# Computed affinity maturation of a minibinder against a bacterial four helix bundle protein

The target is a four helix bundle protein from Bacteria.

Target sequence: MKCENLDVWKRGCQLSVLVYKYFANCKDYSFKDQITRASLSIPSNIAEGLEKESDKEKARYIEHAQGSAAELHTQTLIGAQIGYIDQQTAEQWKDETTQLAKMLNTLKKHMKQ

Starting binder sequence: DDDDDEENEEEYEELDKEAIELLVEMGEIIDKMYEDGDDSPELMEELKELLARLQEVQDEMDEAMQ

Nothing here was measured in a laboratory: the structures are computed, and each effect was called from how a structure prediction model rated the interface.

1. The first mutant carried glutamine in place of Met44 and glycine in place of Gln58, both on the binder's helix 2. Against the target, it was predicted to perform worse than the incumbent, which stayed unchanged. Met44 had packed on the target's Leu6 and Trp9. Gln58 had hydrogen-bonded to Tyr20 and Asp33 and packed on Arg37, while its backbone also bonded to Arg37. Neither new residue was placed with confidence. Glycine has no side chain to replace those of Gln58's contacts, a possible reason for the loss, but the pair was not separated here.

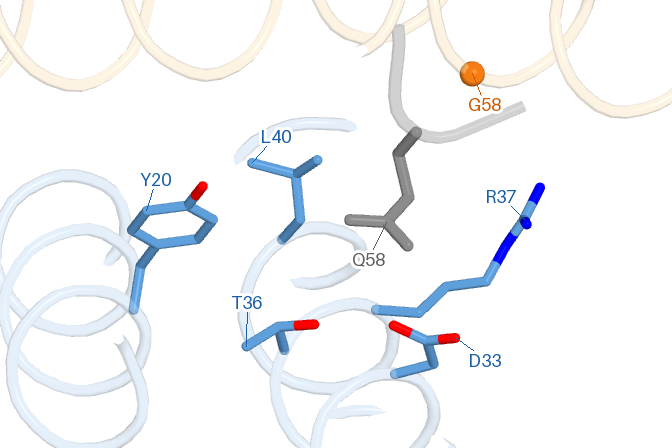
Close-up of glycine in place of the binder's Gln58, with the old side chain gray, the new one orange and the target's Tyr20, Asp33, Thr36, Arg37 and Leu40 blue. These views use one predicted model apiece and draw its polar contacts as dashes; only those that persist from model to model count as bonds in the text.

2. This mutant carried tyrosine in place of Met26, on the binder's helix 1. The complex between the target and this mutant was predicted to bind less tightly than the incumbent, which was kept. Met26 had packed on the target's Val17. Tyrosine is bulkier and carries a polar hydroxyl, which may suit that aliphatic neighbor less well. Its position was not modelled reliably, so the contacts cannot confirm this.

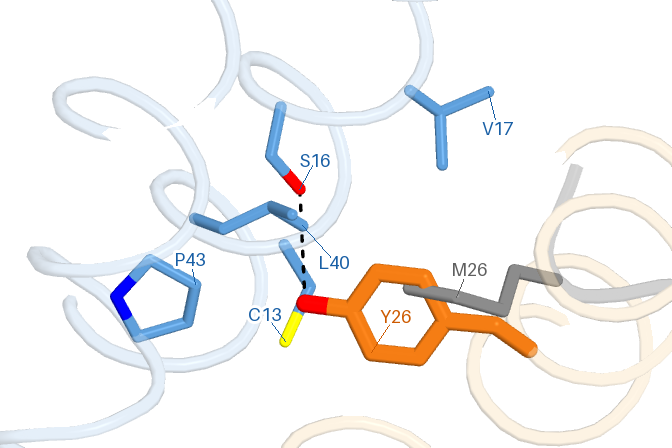
Close-up of tyrosine in place of the binder's Met26, with the target's Cys13, Ser16, Val17, Leu40 and Pro43.

3. This mutant carried glutamate in place of Leu54 and methionine in place of Asp59, both on helix 2. Model output for the pair was strongly impaired binding to the target, and the incumbent stood. Leu54 had packed on the target's Tyr20 and Leu40, and Asp59 had formed a salt bridge with Arg37. The mutations put a charge where there had been a greasy contact and removed a charge that had a partner. Either change could plausibly hurt, and no dependable new contacts were available to divide the blame.

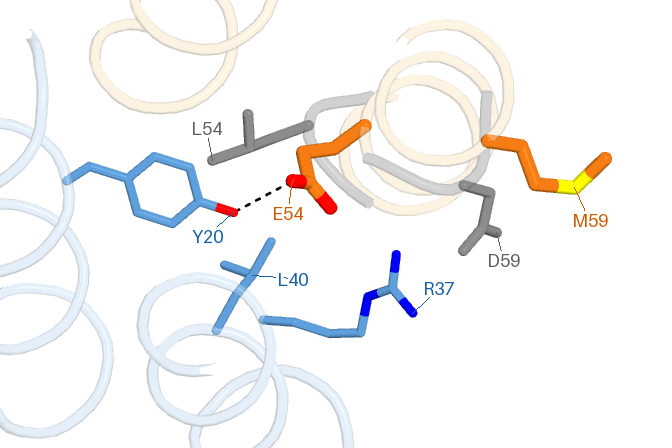
Close-up of glutamate in place of the binder's Leu54 and methionine in place of its Asp59, with the target's Tyr20, Arg37 and Leu40.

4. This mutant carried glutamine in place of Met44 as its only mutation. Should it be made, recognition of the target was predicted to improve, so Gln44 was carried forward in a new incumbent. Gln44 still packed on the target's Leu6 but no longer on Trp9. Elsewhere, the binder's Asp39 now packed on Leu6 and its Gln55 on Leu40. These added contacts may have made up for the lost one. The result also suggests that glycine at position 58 was the liability in the first mutant.

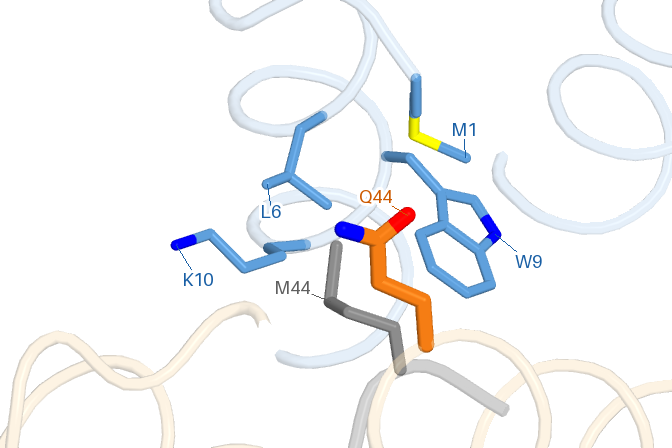
Close-up of glutamine in place of the binder's Met44, with the target's Met1, Leu6, Trp9 and Lys10.

5. This mutant carried tyrosine in place of Glu13 and glutamate in place of Asp16 on helix 1, with lysine in place of Met61 on helix 2. The predicted change in binding was a large decrease, and the incumbent was retained. Glu13 had hydrogen-bonded to the target's Tyr29, Asp16 had formed a salt bridge with Lys32, and Met61 had only grazed Asp33. Tyrosine gave up the negative charge at position 13, which may have mattered, but none of the three new side chains was confidently placed and their effects cannot be told apart.

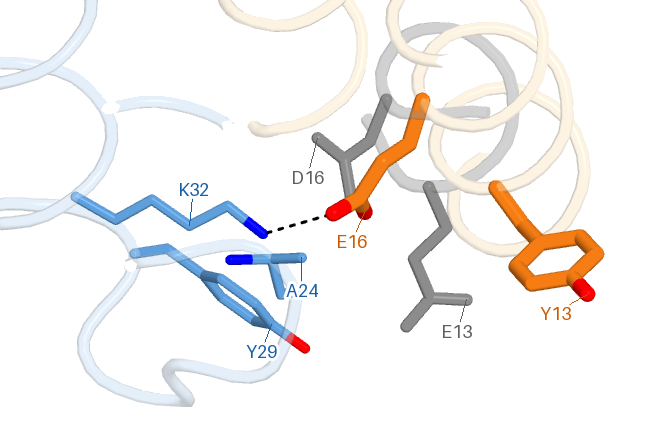
Close-up of tyrosine in place of the binder's Glu13 and glutamate in place of its Asp16, with the target's Ala24, Tyr29 and Lys32.

6. This mutant carried glutamate in place of Asp62, near the end of helix 2. The mutation was predicted to make binding weaker, and it was not adopted. Asp62 had sat near the target's Asp33, a like charge. Glu62 packed on Asp33 and formed a salt bridge with Arg37, which looks favorable locally. However, the binder's Glu13 lost its hydrogen bond to Tyr29, and Gln58 lost its packing on Leu40 and exchanged a side-chain bond to Asp33 for one to that residue's backbone. Those losses may have outweighed the gain.

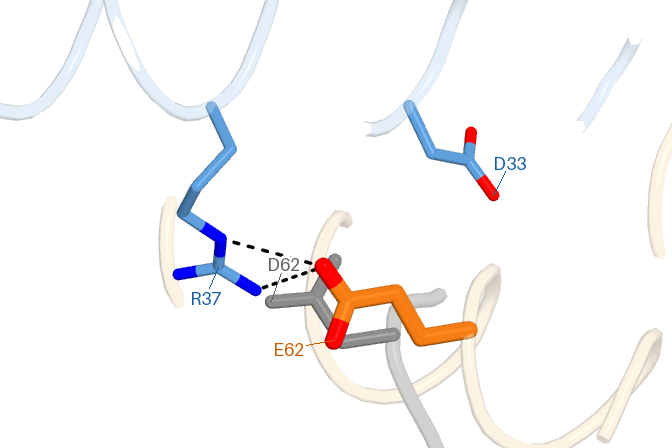
Close-up of glutamate in place of the binder's Asp62, with the target's Asp33 and Arg37.

7. This mutant carried isoleucine in place of Leu51 and methionine in place of Leu54, both on helix 2. Against the target, it was predicted to perform worse than the incumbent, which remained in place. Ile51 kept its contact with the target's Trp9 and exchanged Pro43 for Leu40 and Ser44. Met54 still packed on Tyr20 and Leu40. Both substitutions stayed hydrophobic, so the local contacts do not explain the decline. Farther off, Glu13 lost its bond to Tyr29 and Met65 its packing on Asp33.

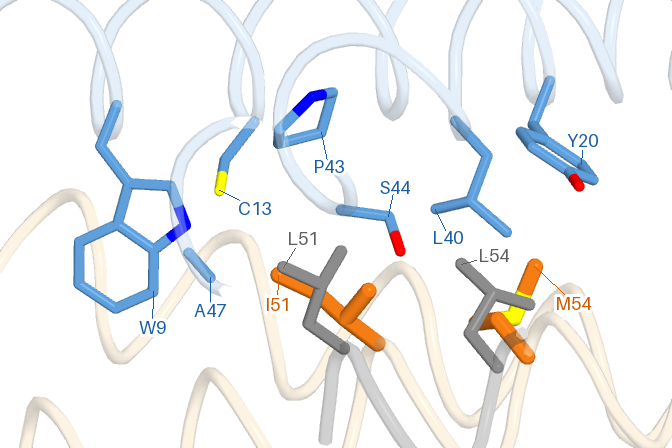
Close-up of isoleucine in place of the binder's Leu51 and methionine in place of its Leu54, with the target's Trp9, Cys13, Tyr20, Leu40, Pro43, Ser44 and Ala47.

8. This mutant carried arginine in place of Tyr12 on helix 1, with asparagine in place of Gln44 and glutamate in place of Asp62 on helix 2. The complex between the target and this mutant was predicted to bind less tightly than the incumbent, which was left as it was. Arg12 kept packing on the target's Tyr29 and gained a salt bridge with Asp33, but it also came near Lys32, a like charge. Asn44, one carbon shorter than glutamine, lost its hold on Leu6. Glu62 again reached Arg37. The three effects remain tangled.

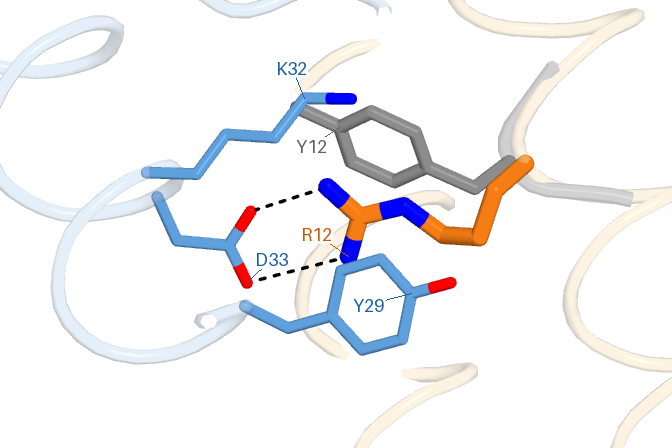
Close-up of arginine in place of the binder's Tyr12, the old binder laid onto the new pose, with the target's Tyr29, Lys32 and Asp33.

9. This mutant carried valine in place of Met33 on helix 1, with serine in place of Gln55 and arginine in place of Gln58 on helix 2. Model output was severely impaired binding to the target, and the incumbent was unchanged. Met33 had packed on the target's Lys10, Gln55 had packed on Leu40 and bonded to Ser44, and Gln58 had contacted Tyr20, Asp33, Arg37 and Leu40. Arginine at 58 would bring positive charge toward Arg37, a plausible problem, though the new poses were uncertain and the mutations were not isolated.

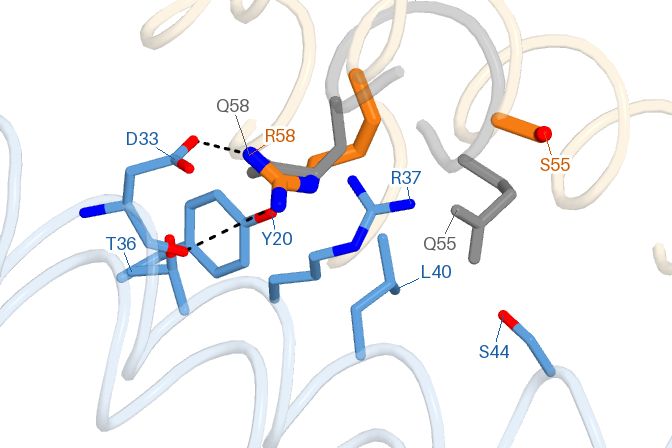
Close-up of serine in place of the binder's Gln55 and arginine in place of its Gln58, with the target's Tyr20, Asp33, Thr36, Arg37, Leu40 and Ser44.

10. This mutant carried histidine in place of Gln58 as its only mutation. Should it be made, recognition of the target was predicted to deteriorate greatly, so Gln58 stayed. That glutamine had bonded to the target's Tyr20 and Asp33 and packed on Arg37 and Leu40. Histidine can also form hydrogen bonds, so polarity alone does not account for the drop. With no trustworthy placement for the new ring, the contacts leave it unexplained.

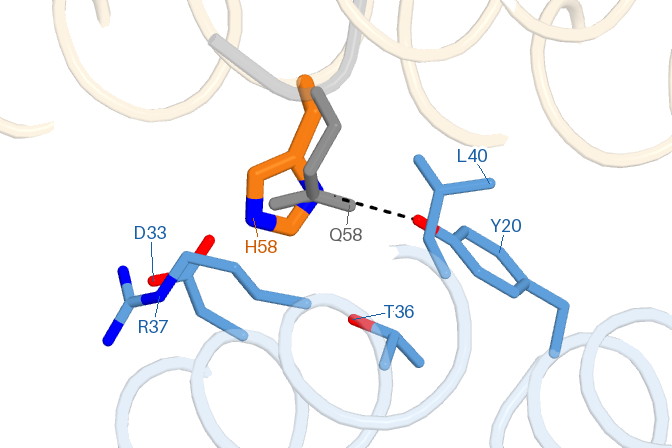
Close-up of histidine in place of the binder's Gln58, with the target's Tyr20, Asp33, Thr36, Arg37 and Leu40.

11. This mutant carried arginine in place of Lys48 and phenylalanine in place of Leu51, both on helix 2. The predicted change in binding was a large decrease, and neither mutation was kept. Lys48 had packed on the target's Trp9 and formed a salt bridge with Glu51, while Leu51 had packed on Trp9 and Pro43. Arginine preserves the positive charge, whereas phenylalanine is larger than leucine and may have crowded the site. That is only a suspicion, as the pair was not split and its contacts were unclear.

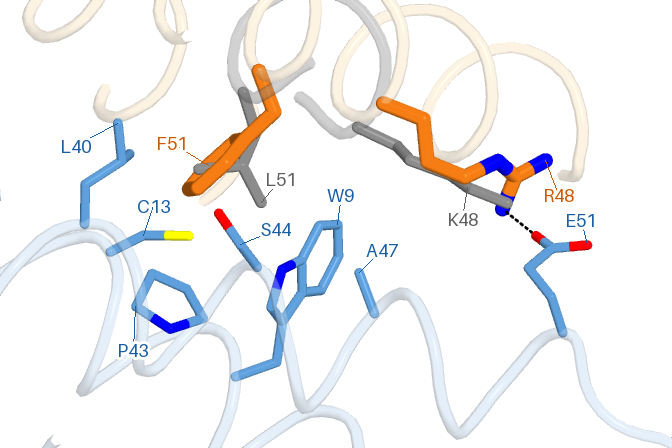
Close-up of arginine in place of the binder's Lys48 and phenylalanine in place of its Leu51, with the target's Trp9, Cys13, Leu40, Pro43, Ser44, Ala47 and Glu51.

12. This mutant carried alanine in place of Gly27 on helix 1 and arginine in place of Met61 on helix 2. Together they were predicted to make binding stronger, and both were carried forward. Gly27 had made no steady contact, whereas Ala27 packed on the target's Val17. Met61 had barely met Asp33, whereas Arg61 formed a salt bridge with it and a hydrogen bond to Thr36. Opposite charges offer a likely reason at position 61, but the two mutations share the credit. Some packing was lost elsewhere, including Leu54 on Tyr20.

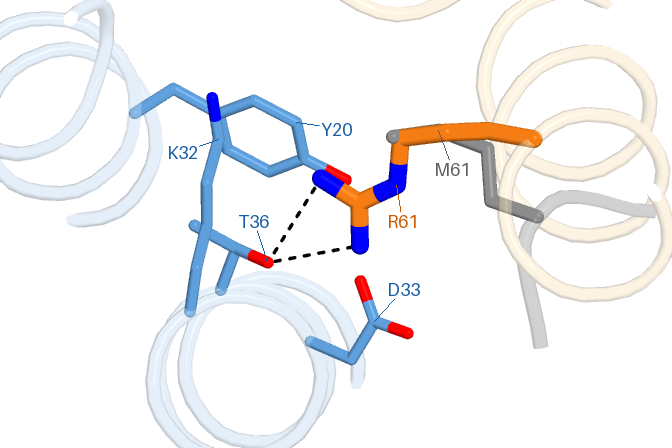
Close-up of arginine in place of the binder's Met61, with the target's Tyr20, Lys32, Asp33 and Thr36.

13. This mutant carried glutamate in place of Leu23 and leucine in place of Tyr34 on helix 1, with glutamine in place of Arg61 on helix 2. Against the target, it was predicted to perform far worse than the incumbent, which was retained. Glu23 still packed on the target's Val17 and Tyr20 and gained hydrogen bonds to Ser16 and the backbone of Val17. Leu34 lost a bond to Asp7 and packing on Lys10, and Gln61 lost both of Arg61's contacts. The missing charge pair with Asp33 may have contributed, among other changes.

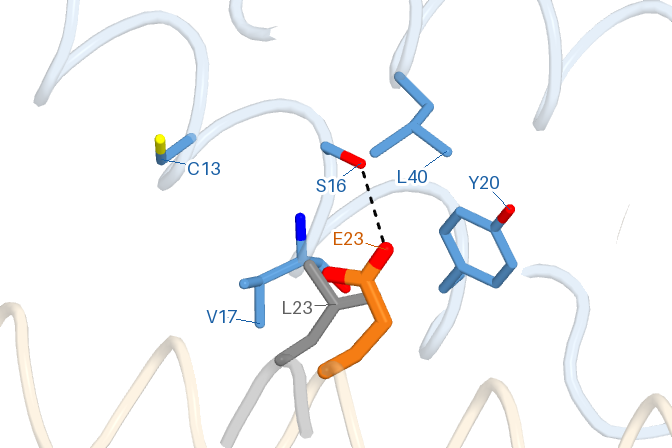
Close-up of glutamate in place of the binder's Leu23, with the target's Cys13, Ser16, Val17, Tyr20 and Leu40.

14. This mutant carried histidine in place of Glu13, lysine in place of Val24 and tyrosine in place of Met26, all on helix 1. The complex between the target and this mutant was predicted to bind much less tightly than the incumbent, which held its place. His13 lost a salt bridge with the target's Lys27 and a bond to Tyr29. Lys24 lay close to Lys21, a like charge. Tyr26 gained contacts with Trp9 and still packed on Cys13. The lost and opposed charges may have outweighed that gain, though the contributions were not separated.

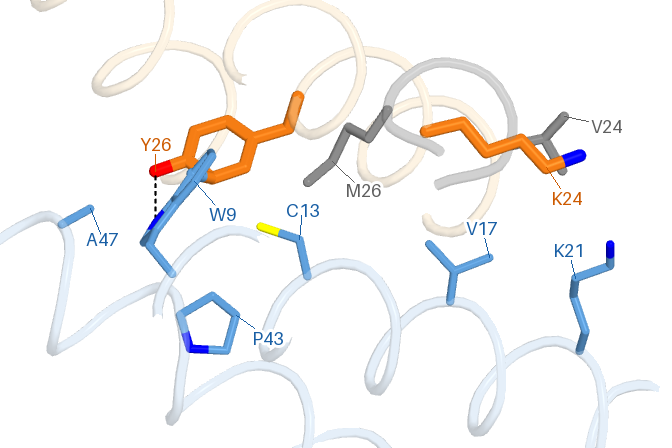
Close-up of lysine in place of the binder's Val24 and tyrosine in place of its Met26, with the target's Trp9, Cys13, Val17, Lys21, Pro43 and Ala47.

15. This mutant carried isoleucine in place of Tyr34 on helix 1, with glutamine in place of Arg53 and glutamate in place of Asp62 on helix 2. Model output was improved binding to the target, and all three mutations were carried forward. Ile34 kept packing on the target's Lys10 but lost the bond to Asp7. Position 53 made no steady contact before or after. Glu62 kept its packing on Asp33 and its salt bridge with Arg37. Regained packing by Met26, Leu47 and Leu54 may have helped, but no single mutation can claim the result.

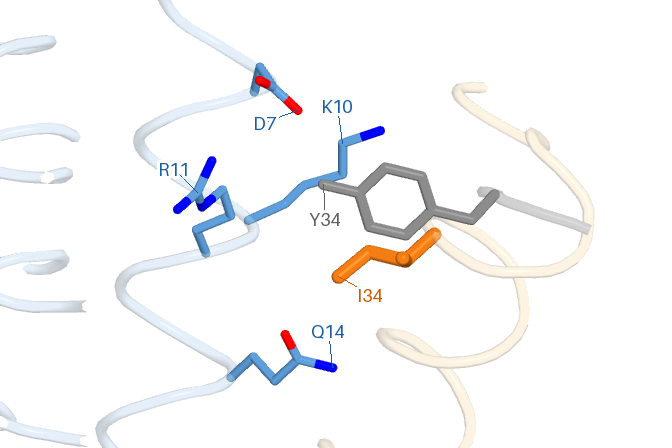
Close-up of isoleucine in place of the binder's Tyr34, with the target's Asp7, Lys10, Arg11 and Gln14.

16. This mutant carried valine in place of Glu9 and valine in place of Leu23 on helix 1, with histidine in place of Gln58 on helix 2. Should these be made, recognition of the target was predicted to improve, and all three were adopted. Val9 touched Tyr29 only lightly. Val23 kept Val17 and Tyr20 and added Lys21. His58 kept its bonds to Tyr20 and the backbone of Asp33, and packed on Asp33, Thr36, Arg37 and Leu40. The same histidine had fared far worse alone in an earlier incumbent, so its effect probably depends on the surrounding sequence.

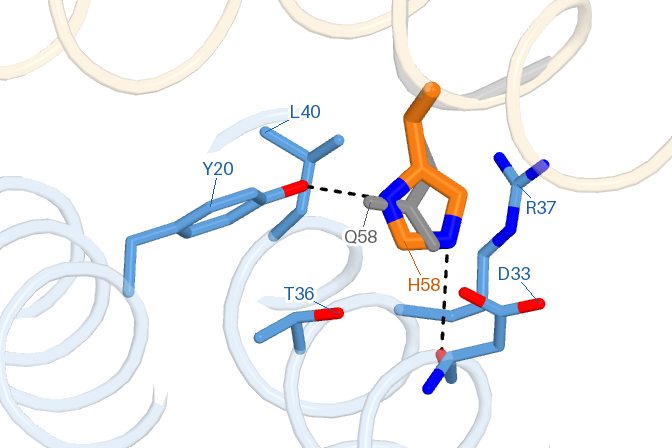
Close-up of histidine in place of the binder's Gln58, with the target's Tyr20, Asp33, Thr36, Arg37 and Leu40.

This last mutant was the overall best, and was predicted to bind far better than the starting design.

Final binder sequence: DDDDDEENVEEYEELDKEAIELVVEMAEIIDKMIEDGDDSPELQEELKELLAQLQEVHDEREEAMQ

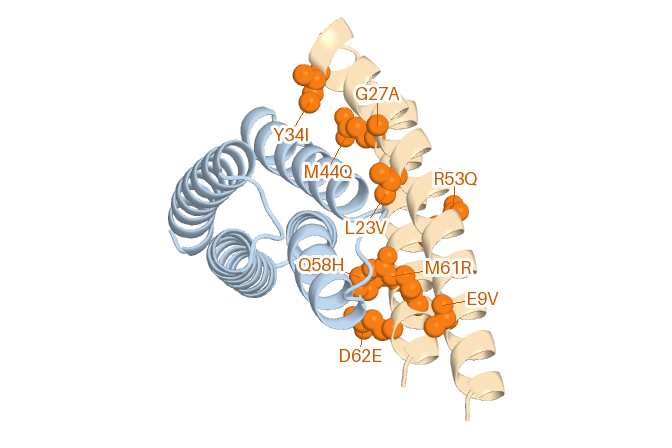
The whole final complex, with the target pale blue, the binder pale orange and the side chains that differ from the start shown as orange spheres.

**What this target wants from a binder**

The predictions favored a hydrophobic core flanked by matched charges. In the core, the binder's positions 23, 26, 47, 51 and 54 faced the target's Trp9, Cys13, Val17, Tyr20, Leu40 and Pro43. Methionine was the better choice at 26, where tyrosine lost alone and again in a group. Leucine or valine served at 23. Leucine was retained at 51 and 54, since every group that changed them fell behind, although the separate effects are unknown.

Around the core, acids at 13, 16 and 59 met the target's Lys27, Lys32 and Arg37, and losing them coincided with large predicted drops. Arginine at 61 suited Asp33, though it arrived together with Ala27. At 44, glutamine beat methionine on its own evidence.

Context mattered at two positions. Glutamate at 62 and histidine at 58 each lost alone, yet each later belonged to a winning group. Glycine and arginine at 58 appeared only in losing groups.

The predictions therefore advise against placing a charge in the greasy core, discarding paired charges, or setting like charges together. They also favor retesting a failed mutation once its surroundings have changed.